Minibinder designs against an Anaerococcus DNA-binding helix-turn-helix protein

Target sequence: MKDRIKKIRKTLGLSGEKFGENIGLKRSSISQLETGTNNPTDQVIKSICLAYNVNENWLRTGNGEMFIETKDSFLDSISKQFNLEELDVKILESYIDLPPEKRQVIKDYLKSLNK

Starting binder: MSKAIRAIYIFTLLFLYLDALDGTKSNEELIKEAKEYKKFLEKQKEKEKDDPEAVEDYDKLIMLINRLIAFAKAKQ

Predicted starting complex, target first:
Amino acid sequence: MKDRIKKIRKTLGLSGEKFGENIGLKRSSISQLETGTNNPTDQVIKSICLAYNVNENWLRTGNGEMFIETKDSFLDSISKQFNLEELDVKILESYIDLPPEKRQVIKDYLKSLNK
Amino acid sequence: MSKAIRAIYIFTLLFLYLDALDGTKSNEELIKEAKEYKKFLEKQKEKEKDDPEAVEDYDKLIMLINRLIAFAKAKQ
Repeated sequence: MKDRIKKIRKTLGLSGEKFGENIGLKRSSISQLETGTNNPTDQVIKSICLAYNVNENWLRTGNGEMFIETKDSFLDSISKQFNLEELDVKILESYIDLPPEKRQVIKDYLKSLNK
Repeated sequence: MSKAIRAIYIFTLLFLYLDALDGTKSNEELIKEAKEYKKFLEKQKEKEKDDPEAVEDYDKLIMLINRLIAFAKAKQ
């Protein structure tokens, strides 16, 4: 388990401090989990999975994929990371339901704004 | 980071993510585009490195891009 916790953090490109911030743990607590000095509680495991969209079965056992990726899980991640209001989330949901060709038109427009 | 620019970056990431879920692009093409977008955001982050709120927003976007790349690689 300790190696998979470290793998989540490294894959996401996060420092120990930043990784712990989203789950209410200090940098030293993250280090202790990653070295195996402390074993995570069930609450810590669930906090990691909720904060980072991690598959709990994979974190506990190594079986399956590291991340859970669905339309809903991605929207939840964006909403939490940027503190989006309920109306903003509903707007994003409407864009998700667009056909791919209509999404491409919007993507091309947004790219033109970025230069 | 202005709210308008942040929204543009979030929508760009959203569309990359939807391409990954819909299977409209090959995993190789998706990973290439995601890495190019990540590189662009890293350059913008460096330009705004003296603004801690901007840096945090870029770090959040980069984290989510890293998650998308990992997801796409697992499907290869």

All structures and outcomes below are predictions from a structural model, and none has been checked by experiment.

Design 1. What Y17→W/R67→K does to predicted binding is weaken it. In binder helix 1, Y17 hydrogen-bonds to target E69 and the backbone of T70. Tryptophan lacks the hydroxyl and loses both bonds. In helix 3, K67 keeps arginine's salt bridge to target E69 but trades a hydrogen bond with S77 for bonds to N53 and the Y52 backbone. Either change could be responsible, and the starting binder stays.

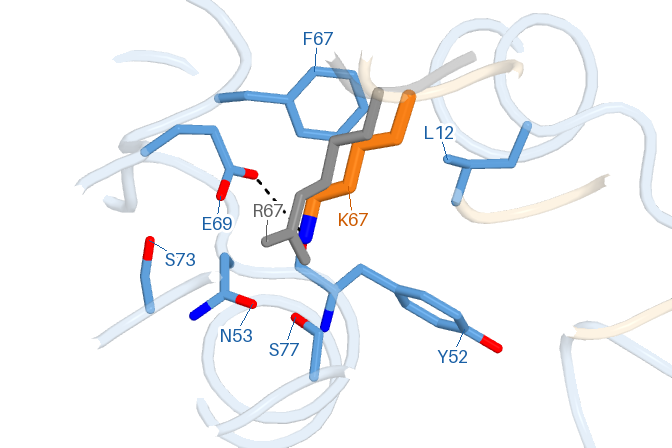
R67→K beside target Y52, N53, E69 and S77, with the old side chain gray, the new one orange and target residues blue. Only one of the repeated predictions is pictured each time, with dashes for its possible hydrogen bonds; some don't hold up in repeat predictions, and the text doesn't count them.

Design 2. With D57→V/K60→V, predicted binding holds about steady. Both helix 3 positions still touch target F82, although V60 cannot make lysine's hydrogen bond to the target Q81 backbone. That bond may matter little, or valine's nonpolar surface may compensate. Neither mutation is kept.

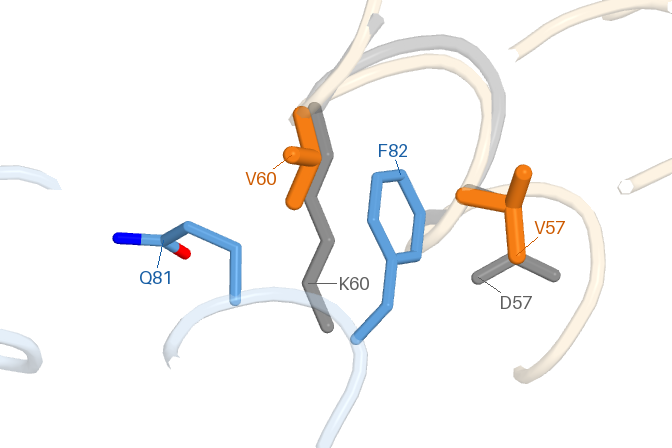
D57→V/K60→V with target Q81 and F82.

Design 3. If I31→L/M63→F is introduced, binding is expected to weaken. Position 31, in helix 2, makes no lasting target contact. M63, in helix 3, nestles among target L12, L14, Y52 and Q81, whereas phenylalanine reaches only Y52. A flexible chain probably fits here better than a rigid ring. The starting binder stays.

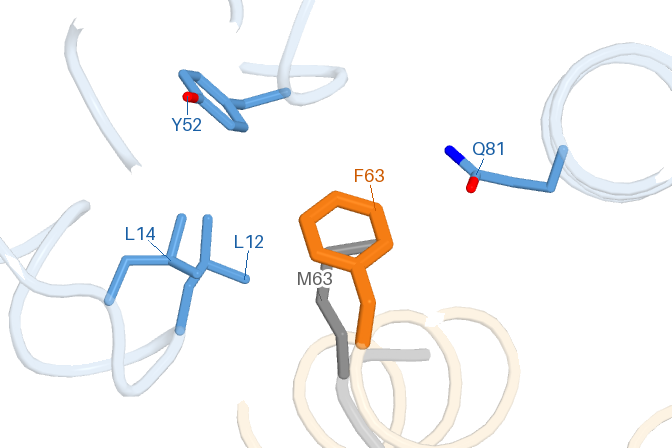
M63→F among target L12, L14, Y52 and Q81.

Design 4. What F11→Y/D22→E does to modelled binding is strengthen it. In helix 1, Y11 keeps phenylalanine's contacts with target L92, Y95 and L110. The longer E22 retains the salt bridge to target R103 and adds another to K71. That extra reach is a plausible source of the gain, though neither mutation is tested alone. This becomes the best design so far.

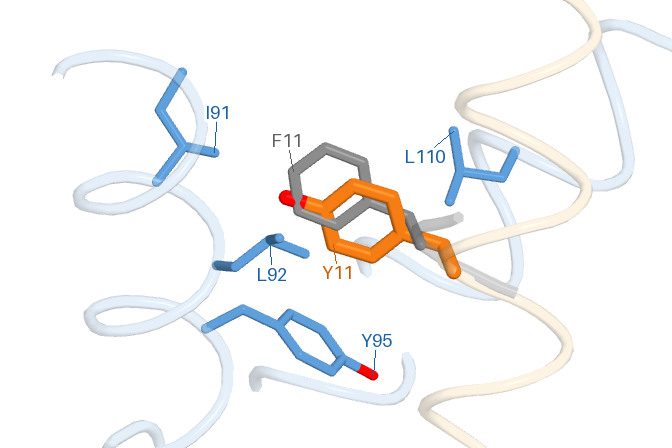
F11→Y with target I91, L92, Y95 and L110.

Design 5. With Y17→R/L64→F, predicted binding weakens. In helix 3, F64 extends leucine's contact with target I78 to S77, Q81 and F82. R17 forms a salt bridge with target E69 and bonds to the T70 backbone, but binder L18 and L21 lose contact with target K71. Those losses may outweigh the gains. Design 4 remains the best design so far.

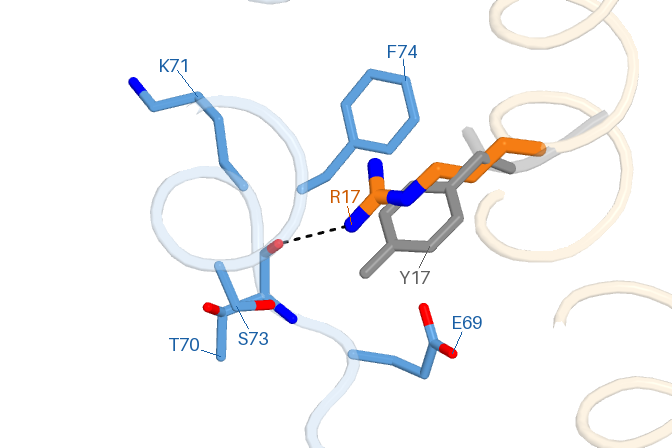
Y17→R with target E69, T70, K71 and F74.

Design 6. If Y9→R/Y17→R is introduced, binding is predicted to weaken. R9, in helix 1, gains a hydrogen bond to target N114 where tyrosine had no lasting contact. R17 again pairs with target E69, while binder L21 loses touch with that residue. Arginine at 17 is common to this result and the previous one, suggesting it is a poor substitute for the ring. Both mutations are dropped.

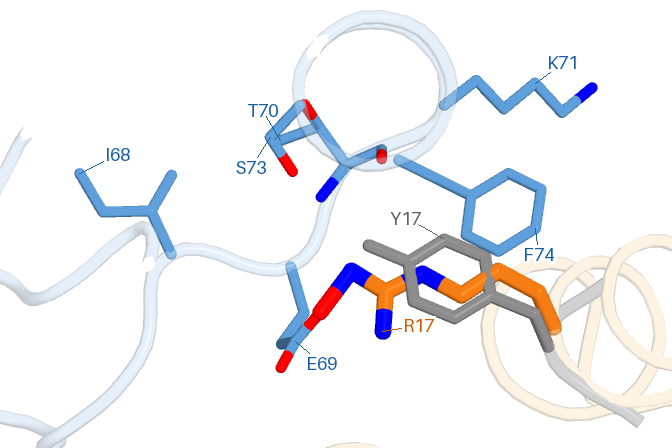
Y17→R near target E69, T70 and F74.

Design 7. What L14→Y/F15→V does to predicted binding is leave it about as is. In helix 1, Y14 keeps leucine's contacts with target F74, Y95 and I96 and adds L75. The smaller V15 gives up target Y95 and L110, touching only K107. Gain and loss may cancel, or both may be minor. Design 4 stays.

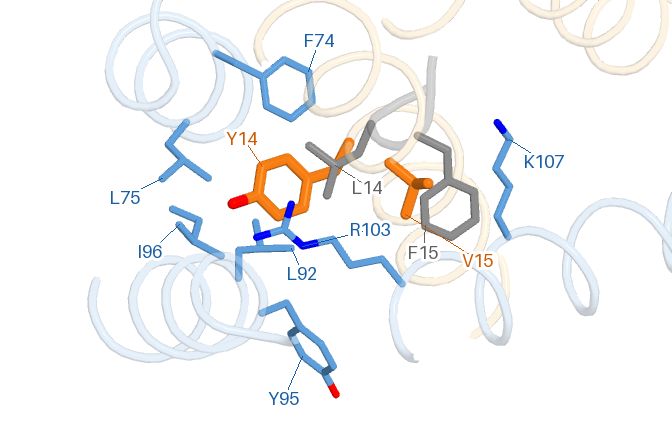
L14→Y/F15→V with target F74, L75, Y95, I96 and K107.

Design 8. With L16→F/L64→F, predicted binding improves. Position 16, in helix 1, has no lasting target contact either way. Where L64 touched only target I78, the larger ring also meets F74, S77, Q81 and F82. Fuller coverage of this largely nonpolar patch likely helps, which would point to R17 as the trouble in design 5, though F16 may contribute indirectly. This is now the best design so far.

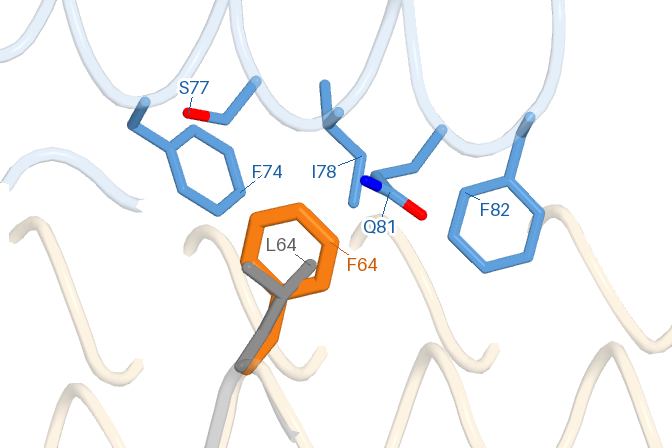
L64→F against target F74, S77, I78, Q81 and F82.

Design 9. If Y11→L/M63→K is introduced, binding is expected to weaken sharply. L11 keeps target Y95 and L110 but loses the ring's contacts with I91 and L92. K63 hydrogen-bonds to target Q81 and abandons L12, L14 and Y52. Both mutations give up nonpolar contact, which probably explains the drop. Design 8 stays.

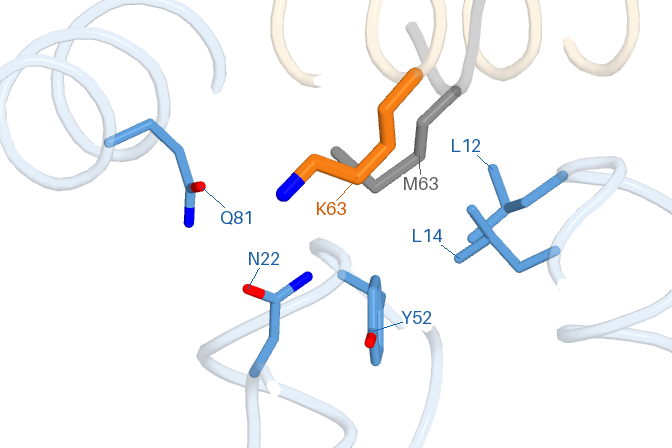
M63→K near target L12, L14, Y52 and Q81.

Design 10. What E22→K/A74→R does to modelled binding is weaken it greatly. Reversing the charge at 22 removes the salt bridges to target K71 and R103 and puts a positive group beside R103. R74, in helix 3, gains a salt bridge to target E65, which alanine merely touched. The charge reversal seems the likelier cause. Neither mutation is kept.

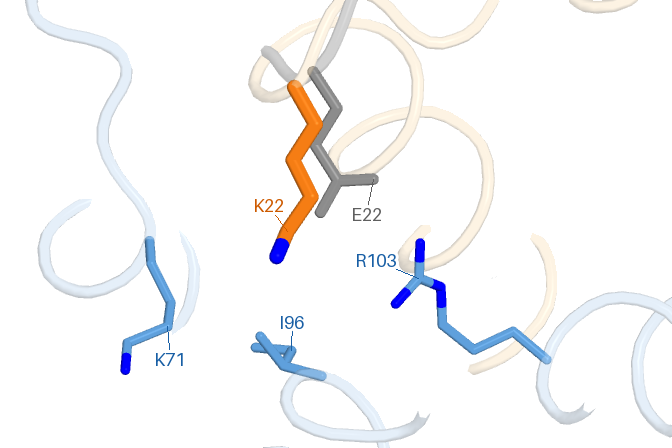
E22→K with target K71, I96 and R103.

Design 11. With L14→K/M63→L, predicted binding falls steeply. The model no longer places the binder reliably, so the new contacts are unknown. Binder L14 sat against target F74, Y95 and I96, a hydrophobic site that tolerated tyrosine but would plausibly reject a charge. The branched leucine at 63 may also fit poorly. Design 8 stays.

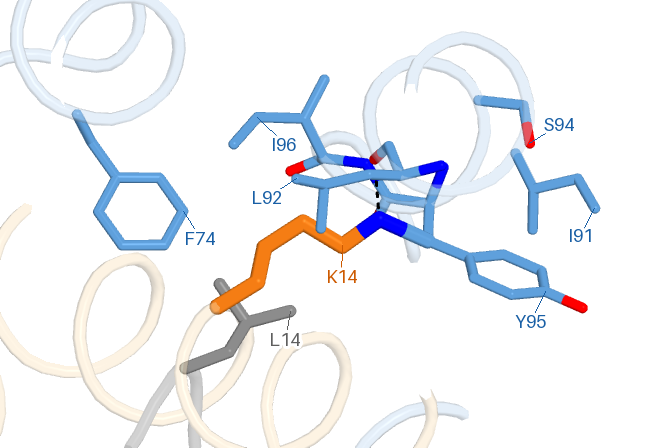
L14→K near target F74, Y95 and I96.

Design 12. If I5→V/F15→S is introduced, binding is predicted to stay about the same. Position 5, in helix 1, makes no lasting target contact. S15 touches target K107 but loses Y95 and L110, much as valine did in design 7. The ring at 15 therefore appears dispensable. The pair is not carried forward.

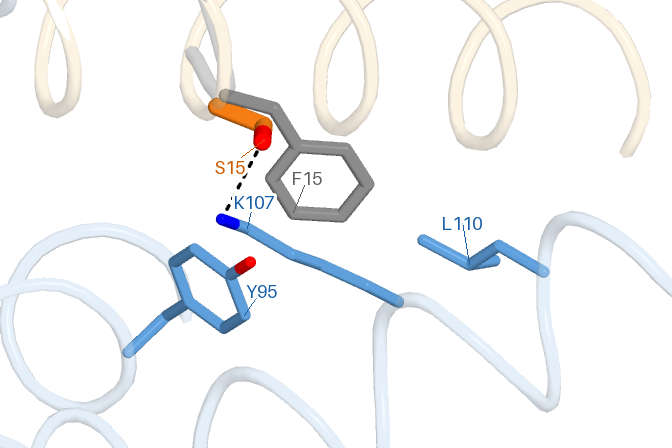
F15→S with target Y95, K107 and L110.

Design 13. What F15→K/L18→V does to predicted binding is weaken it considerably. K15 touches only target K107, while the shorter V18, in helix 1, keeps target I96 and R103 but loses K71 and Y95. Since removing the ring at 15 was tolerated before, the likelier causes are the lost reach at 18 and a new positive charge near target K107. Design 8 stays.

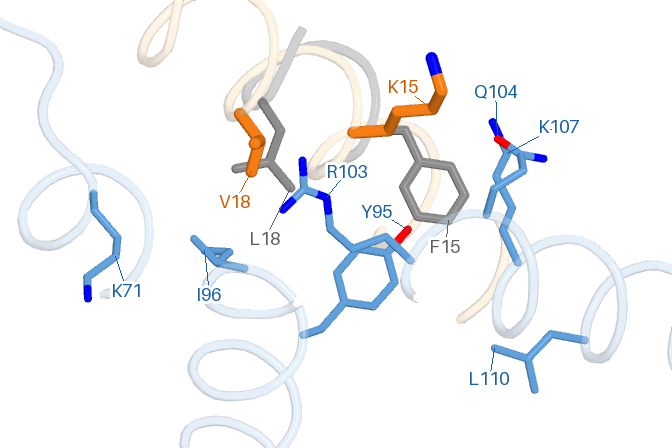
F15→K/L18→V with target K71, Y95, I96, R103 and K107.

Design 14. With L18→I/L21→Y, modelled binding weakens markedly. Like valine, I18 branches close to the backbone and loses target K71 and Y95. Further along helix 1, L21 lay against target E69, T70 and K71, but tyrosine only grazes the first two. Binder E22 also loses its salt bridge to target K71. Leucine's shape seems to suit both positions, and neither mutation is kept.

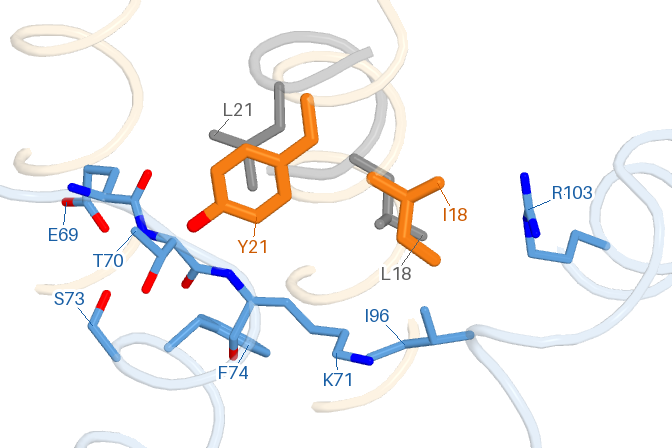
L18→I/L21→Y with target E69, T70, K71, I96 and R103.

Design 15. If I10→D/R67→Q is introduced, binding is expected to weaken greatly. The model finds no dependable placement, so only the old contacts offer clues. I10, in helix 1, touched target I78, F82 and L92, a greasy surface ill suited to aspartate. Neutral glutamine cannot replace arginine's salt bridge to target E69. Either could be costly, and design 8 stays.

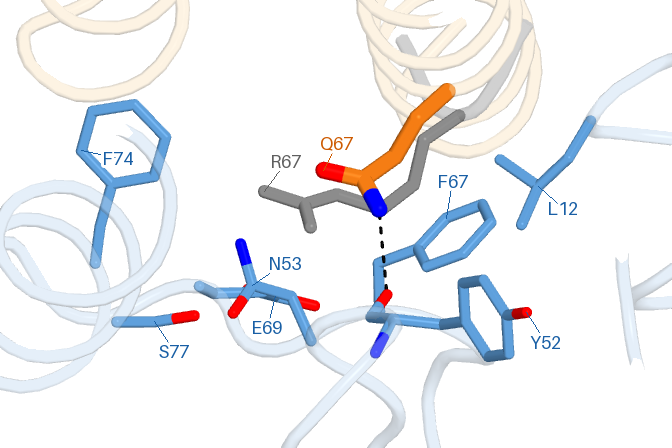
R67→Q near target L12, N53, F67, E69 and S77.

Design 16. What K60→L/A74→K does to predicted binding is weaken it. L60 still touches target Q81 and F82 but loses the hydrogen bond to the Q81 backbone, a loss tolerated in design 2. K74 gives up alanine's contact with target E65 and lies near target K7, so repulsion may be the larger problem. Both mutations are dropped.

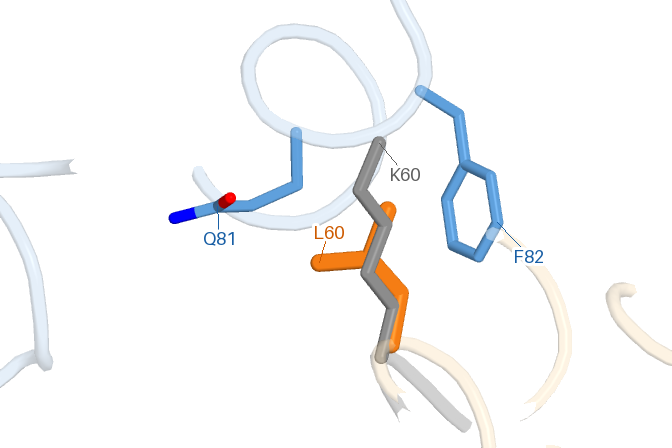
K60→L with target Q81 and F82.

Design 17. With F40→Y/K75→N, predicted binding improves. Neither original residue has a lasting target contact. Y40, in helix 2, just brushes target N114, and N75, in helix 3, stays clear of the target. The contacts do not explain the gain. This becomes the best design so far.

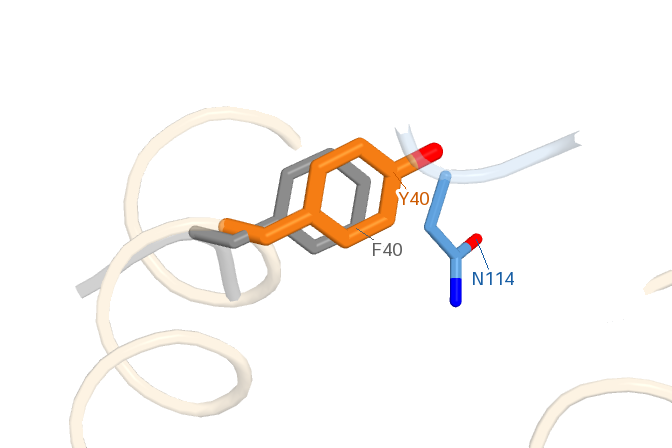
F40→Y near target N114.

Design 18. If Y17→R/E42→K is introduced, binding is predicted to weaken sharply. Position 42, in helix 2, has no lasting target contact. R17 again forms a salt bridge with target E69, but binder L18 loses target K71, and binder L21 loses target E69 and T70. Every design with R17 costs L21 some contact, suggesting that arginine unsettles this end of helix 1. Neither mutation is kept.

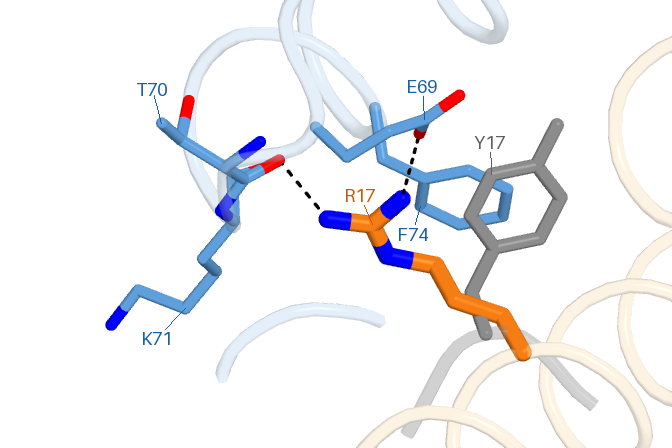
Y17→R with target E69, T70, K71 and F74.

Design 17 is the best overall, carrying F11→Y/L16→F/D22→E/F40→Y/L64→F/K75→N. Its interface is modelled with confidence, and it is predicted to bind far better than the starting binder.

Final binder: MSKAIRAIYIYTLLFFYLDALEGTKSNEELIKEAKEYKKYLEKQKEKEKDDPEAVEDYDKLIMFINRLIAFAKANQ

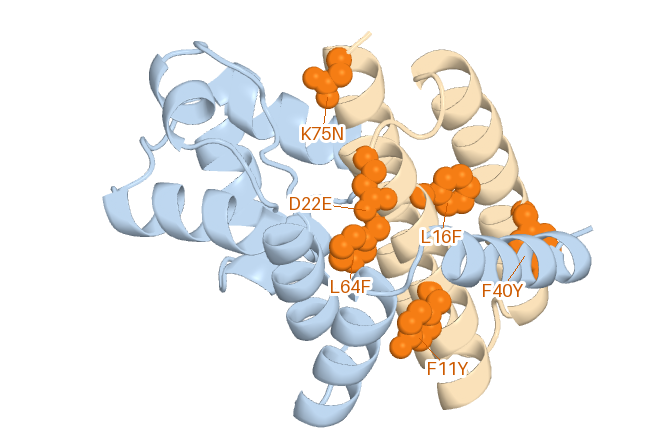
The final complex, with the target pale blue, the binder pale orange and side chains that differ from the start as orange spheres.

The predictions favor a binder whose helices 1 and 3 cover the target's hydrophobic surface, with matching charges at the edges. Because mutations came in pairs, each preference is an inference. On helix 1, they favor nonpolar I10 against target I78, F82 and L92, an aromatic ring at 11 against target L92, Y95 and L110, and leucine or tyrosine at 14 against target F74, Y95 and I96. Tyrosine at 17 and leucines at 18 and 21 suit the target stretch from E69 to F74. Glutamate at 22 reaches both target K71 and R103, while position 15 tolerates small, uncharged residues.

On helix 3, the predictions favor flexible methionine at 63 among target L12, L14, Y52 and Q81, phenylalanine at 64 over target F74 and I78, and arginine at 67 paired with target E69. They weigh against charges at binder positions 10, 14 and 63, positive residues at 15, 22 and 74, arginine or tryptophan at 17, valine or isoleucine at 18, and a ring at 21 or 63. An added salt bridge is not predicted to help when the packing around it is lost.